The starting design was a 67-residue minibinder that lay with its first two helices, and the loop between them, against a patch of loops on serine acetyltransferase from Bacteroidota. Every structure described here was predicted, and every binding outcome was inferred from those predictions without any measurement.

Target sequence: MKNKSIIYDDLYRYTGERSFWLLLRYVFFTPGFQYVFLFRKTSNADFILSKIFWKILLRRCMLSTGIQIPEITKIDRGFRIVHFGHIVINPATIIGKNFNISHGVTLGHAEGKQAGSPIIGNNVSIQTNAVVVGSVMIGNDVLIAPNAFVNFDVPDGAIVLGNPGSIILKEKASEKYIVYKIE

Starting binder: QSLEERLDELQGQLKNAEKQVAMFAEWQAAEPPGSSTANFHGENRGLAQRRAARLRRQIREVQRRLA

The predicted pose of the binder on its target:
Amino acid sequence: MKNKSIIYDDLYRYTGERSFWLLLRYVFFTPGFQYVFLFRKTSNADFILSKIFWKILLRRCMLSTGIQIPEITKIDRGFRIVHFGHIVINPATIIGKNFNISHGVTLGHAEGKQAGSPIIGNNVSIQTNAVVVGSVMIGNDVLIAPNAFVNFDVPDGAIVLGNPGSIILKEKASEKYIVYKIE
Amino acid sequence: QSLEERLDELQGQLKNAEKQVAMFAEWQAAEPPGSSTANFHGENRGLAQRRAARLRRQIREVQRRLA
């Protein structure tokens, strides 16, 4: 079924396999994947009682890990939380496939001319403590380095360094960090 | 916030929404037709188009008040 397929795509990003036994292991012993699993189950629940059940578990996981990614956030398949810890994603954020995110990251809302939340392409890796704010477009194959501050559009194939952020064009900039990539 | 400032903000937001429509169209075209990722980008293209339409209406309203 589709929700099982997307969860196994997310698992593949951690393990390189779509095994039920690995699913069980990672759900119970890997807090980053546990969050992703509960996020998907809550997002995809159609029946109100099952949605309430999954939402309660997601909230418990949120409180224990510091991960704050609302289930309504549009995140395509292959979602990997690399290192768990406090993470904040505004629910209006849109994220493509093969996404990596680590602890300390904020994807936030802004007001003014760039009012809104980030739109992020495929194969993006956002490293620890980086901040992306506003209705900015982050292209495909982008690496946002630790502690980088991004309130501007980033083209495909780039590294963003520093605060304020600076763009370095590099084809397949995230390739080394996005393992078990889904095609 | 003055009407001129509001108009400037809305025009910036419309420019961003129009860029998003173009970007989602490009990202959709780069995926196999009918794939889940192509559908994901197509749905988000539609949302950006609706947002752009809303912003155009808001801009016309503010321009009318300034006239």

In the middle of the interface, the binder's M23, F24 and W27, on helix 1, covered a largely nonpolar surface that included the target's I94, I119 and M137. From helix 2, F40 rested on target residues K74, I75, D76, I94 and I95. Around this core, binder residues D8, K19 and E31 formed salt bridges with the target's K113, D153 and K97, respectively. Each step made one mutation in the parent sequence, meaning the best design up to that point.

The first step was N44R, on helix 2, and the variant was predicted to bind far less tightly than the parent sequence. The asparagine had hydrogen-bonded to the target's K74 and leaned on I94. With arginine, the binder could not be placed reliably. A long cationic side chain may have been crowded here or repelled by the lysine. The mutation was discarded.

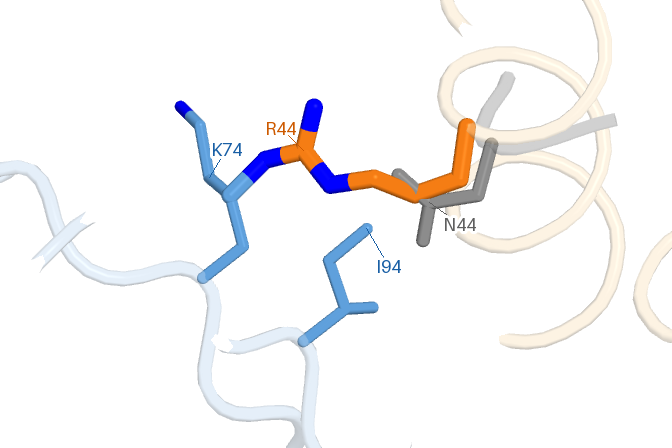
N44R beside target residues K74 and I94, with the old side chain in gray, the new one in orange and the target's residues in blue. These views use one predicted model apiece and draw its polar contacts as dashes; the text follows the consensus of the predictions, so the two can differ.

In the N44H variant, the predicted bond with the target was weaker than in the parent sequence. Again, no dependable binding arrangement emerged. Since histidine is mostly neutral, charge alone was unlikely to explain both results, and limited room beside the target's K74 and I94 was a plausible common cause. N44 stayed.

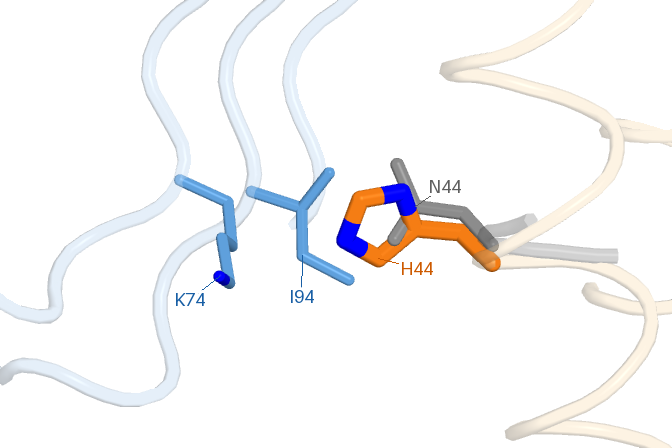
N44H beside target residues K74 and I94.

Our model estimated that K19E, on helix 1, diminished binding. Glutamate still touched the target's M137, but it put a negative charge near the target's D153, where lysine had made a salt bridge. Trading attraction for repulsion probably outweighed the hydrogen bonds that the binder's N16 gained with the target's S135. The lysine was retained.

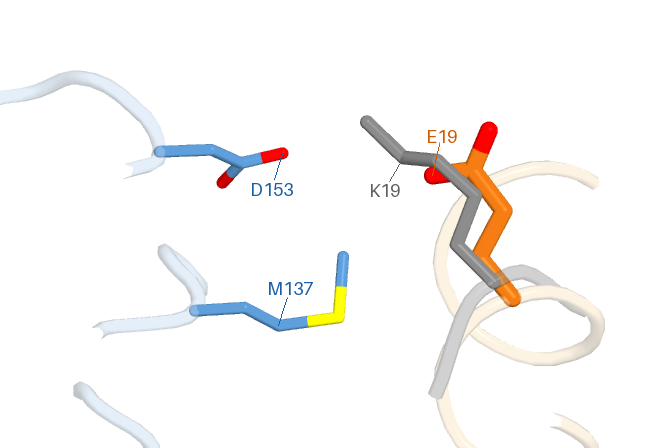
K19E with the target's M137 and D153.

The E31D variant, altered in the connecting loop, was expected to bind less tightly than the parent sequence. Aspartate preserved the salt bridge to the target's K97 but lost the hydrogen bond to its N122. Being one methylene shorter, it apparently could not reach both partners, and the mutation was dropped.

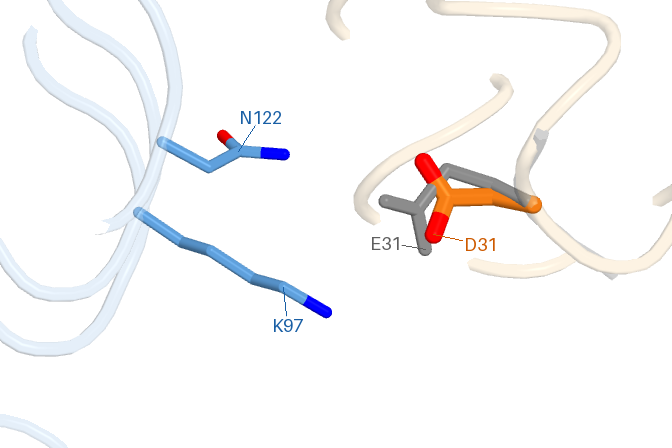
E31D with the target's K97 and N122.

With G12A, on helix 1, the modelled bond with the target was stronger than in the parent sequence. Glycine had only grazed the target's K113, whereas alanine packed against it. Alanine also favors a helix more than glycine does, which may have helped. Elsewhere, the binder's N16 gained hydrogen bonds to the target's S135, while N44 lost its bond to the target's K74, suggesting that this bond was dispensable. G12A entered the parent sequence.

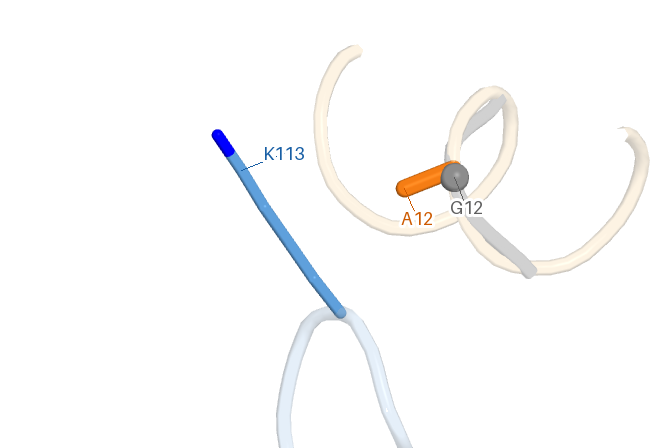
G12A next to target residue K113.

Our model estimated that F40M, on helix 2, reduced binding. The phenyl ring had spanned the target's K74–D76 and I94–I95 segments, but methionine kept only the contact with D76. The binder's F24 also parted from the target's I94, and S36 lost a hydrogen bond to the target's R77. Despite gains elsewhere, a slim, flexible chain seemed a poor substitute for a flat ring, and F40 remained.

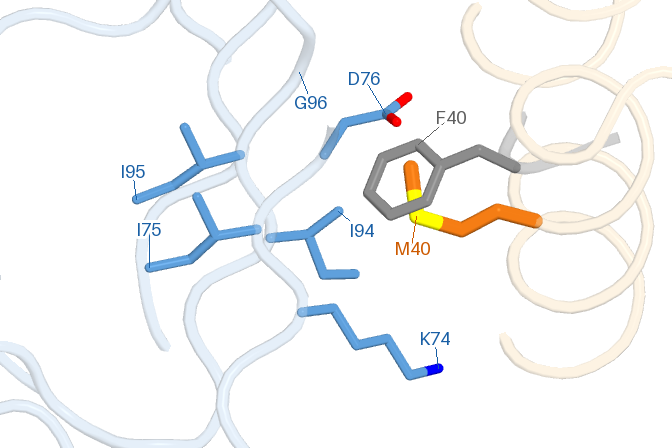
F40M among target residues K74–D76 and I94–G96.

The F24L variant, changed on helix 1, was predicted to bind about as well as the parent sequence. Leucine held on to the target's I119 and gave up I94, while the binder's W27 picked up the target's M137 and some other contacts lapsed. A smaller hydrophobic side chain appeared sufficient here, but with no clear gain it was not carried forward.

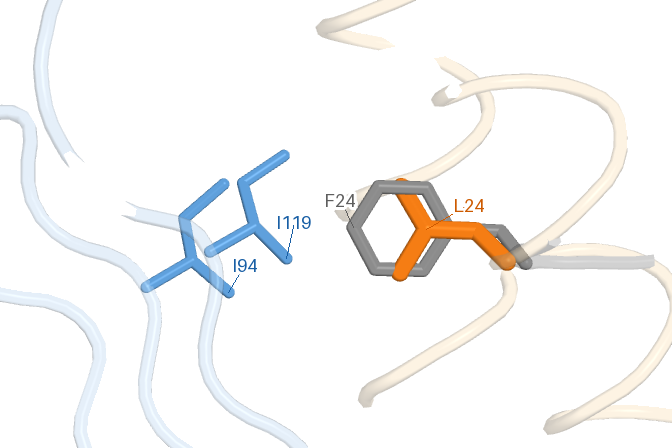
F24L with the target's I94 and I119.

In the F40I variant, computed binding was much weaker than in the parent sequence. Isoleucine made no lasting contact with the surface that the ring had covered, and the binder's F24 and N44 both came away from the target's I94. Hydrophobicity alone was evidently not enough, perhaps because a short side chain branched near the backbone could not reach far enough. The parent sequence stood.

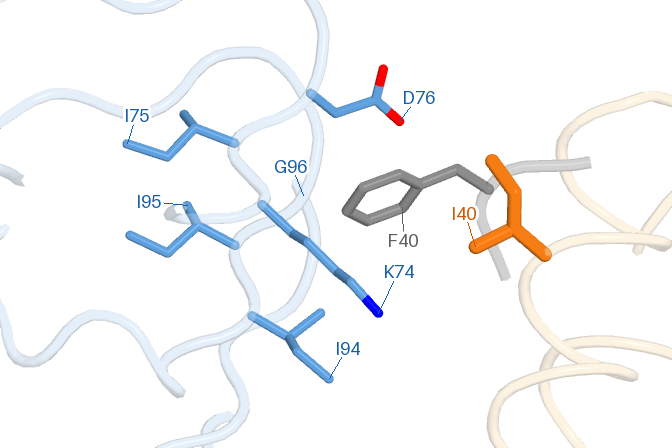
F40I among target residues K74–D76 and I94–G96.

Our model estimated that F40W greatly diminished binding. Tryptophan still met the target's K74, D76 and I94, but not I75 or I95. The hydrogen bonds from binder residues E31 and T37 to the target's N122 and D76 also disappeared. The larger ring may have been unable to settle as deeply, holding its neighbors away from their partners. It was not kept.

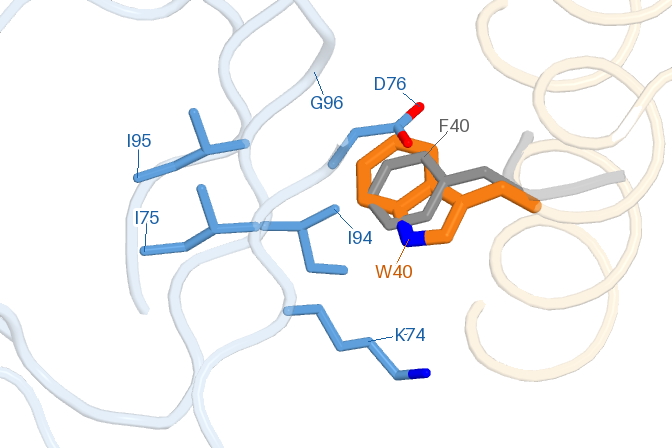
F40W among target residues K74–D76 and I94–G96.

The D8E variant, altered early in helix 1, was expected to bind about as tightly as the parent sequence. Although D8 had formed a salt bridge with the target's K113 in the starting design, it only brushed that lysine in the current parent, and glutamate did the same. Side-chain length seemed to matter little at so loose a contact, and D8 was left in place.

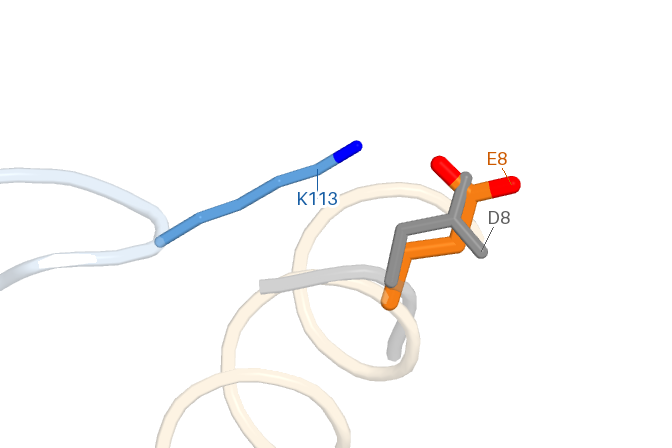
D8E next to target residue K113.

In the E31F variant, the predicted hold on the target was weaker than in the parent sequence. Phenylalanine scarcely met the target's K97 and N122, and it could supply neither the salt bridge nor the hydrogen bond that glutamate had made. The binder's T37 also lost its hydrogen bond to the target's D76. Nonpolar bulk seemed ill suited to this polar spot, and E31 stayed.

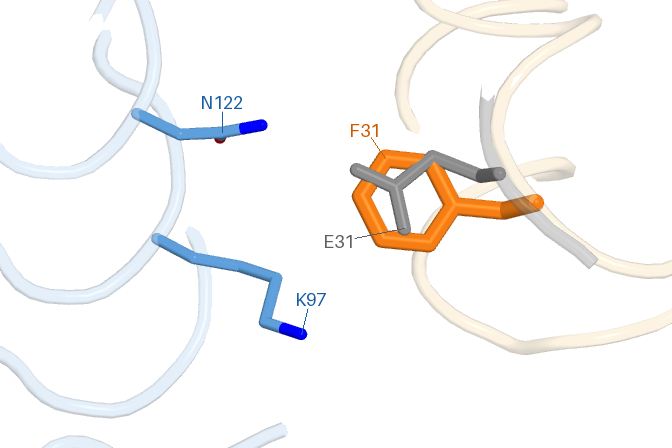
E31F with the target's K97 and N122.

Our model estimated that F40A sharply reduced binding. With the ring cut back to a methyl group, no trustworthy placement of the binder was found, so there were no new contacts to examine. The likeliest explanation was the loss of an anchor that had held helix 2 across the target's loops. The mutation was set aside.

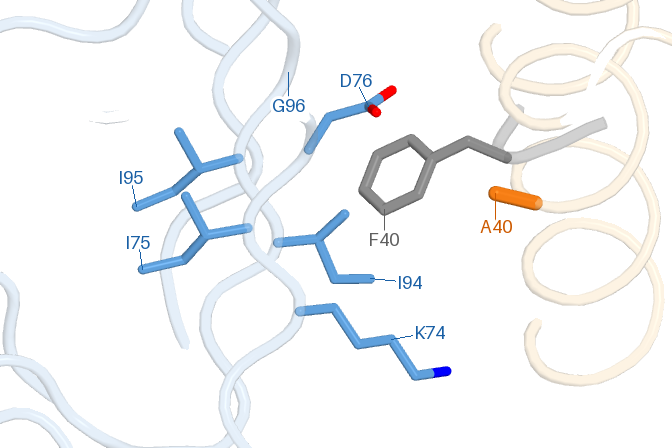
F40A among target residues K74–D76 and I94–G96.

The N16R variant, changed on helix 1, was predicted to bind more tightly than the parent sequence. Arginine kept the asparagine's hydrogen bonding to the target's S135, including its backbone, and added packing on the target's Q114 and a salt bridge to D153. Its reach and positive charge probably suited the same acidic site that had disfavored K19E. The gain came even though binder residues Q20 and R51 lost hydrogen bonds to the target's S135 and A115 backbone, respectively. N16R joined G12A in the parent sequence.

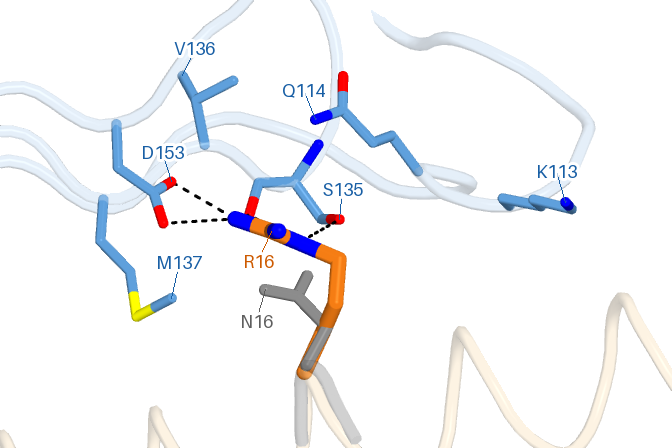
N16R with target residues K113, Q114, S135–M137 and D153.

With Q20N, one turn further along helix 1, the modelled bond with the target was weaker than in the parent sequence. Glutamine had lain against the target's I119 and M137, whereas asparagine reached only I119. Because both carry an amide, the loss pointed to the packing afforded by glutamine's extra length. Q20 was retained.

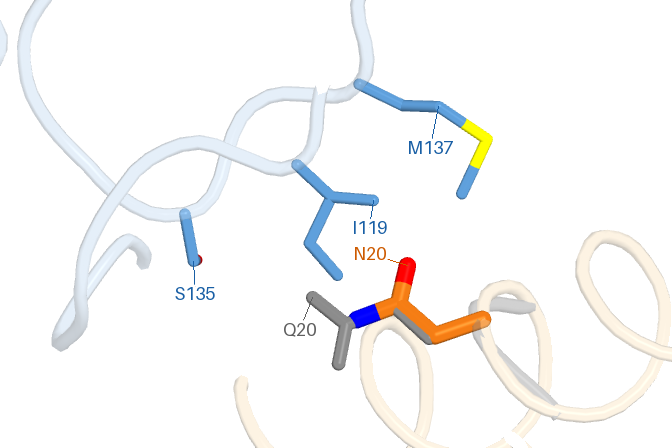
Q20N with the target's I119, S135 and M137.

Our model estimated that H41Y, on helix 2, boosted binding. Histidine had made only glancing contact with the target's N122. Tyrosine packed against the target's G96 and N122 and hydrogen-bonded to the latter, while the binder's T37 gained packing on the target's D76. A longer aromatic side chain with a polar tip seemed to fill space that histidine had left open. The mutation was carried forward.

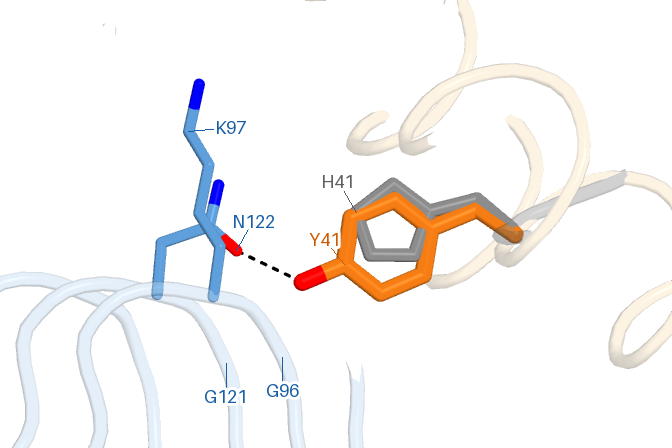
H41Y with target residues G96, K97, G121 and N122.

The best design overall was G12A/N16R/H41Y. Its interface was modelled with confidence, and it was predicted to bind far more tightly than the starting design.

Final binder: QSLEERLDELQAQLKRAEKQVAMFAEWQAAEPPGSSTANFYGENRGLAQRRAARLRRQIREVQRRLA

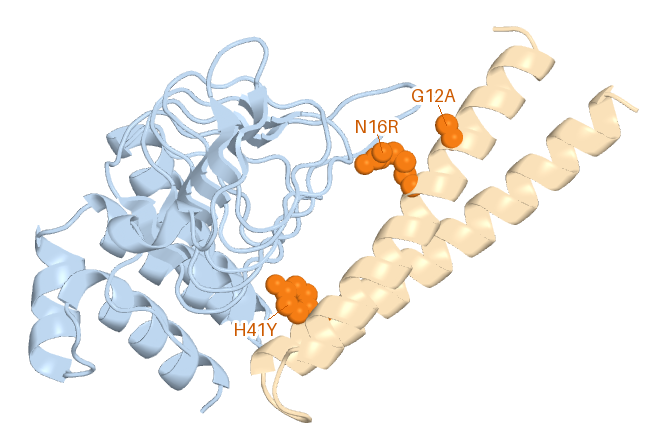
The whole final complex, with the target in pale blue, the binder in pale orange and the side chains that differ from the start as orange spheres.

Taken together, the predictions favored a binder with a closely fitted hydrophobic core. Position 40 called for phenylalanine across the target's K74–D76 and I94–I95 segments, since methionine was worse and alanine, isoleucine and tryptophan were far worse. The binder's Q20, M23, F24 and W27 covered the target's surface around I119 and M137. Position 24 tolerated leucine, while M23 and W27 were never varied. Alanine was preferred to glycine at position 12, against the target's K113, and tyrosine to histidine at position 41, against its G96 and N122.

Around that core, the predictions favored polar side chains with both a complementary charge and enough reach: arginine at 16 and lysine at 19 facing the target's D153, and glutamate at 31 linking its K97 and N122. Either acid served at position 8. The changes to avoid were an acid at 19, shorter side chains at 20 or 31, a nonpolar ring at 31, and the bulkier arginine or histidine in place of asparagine at 44.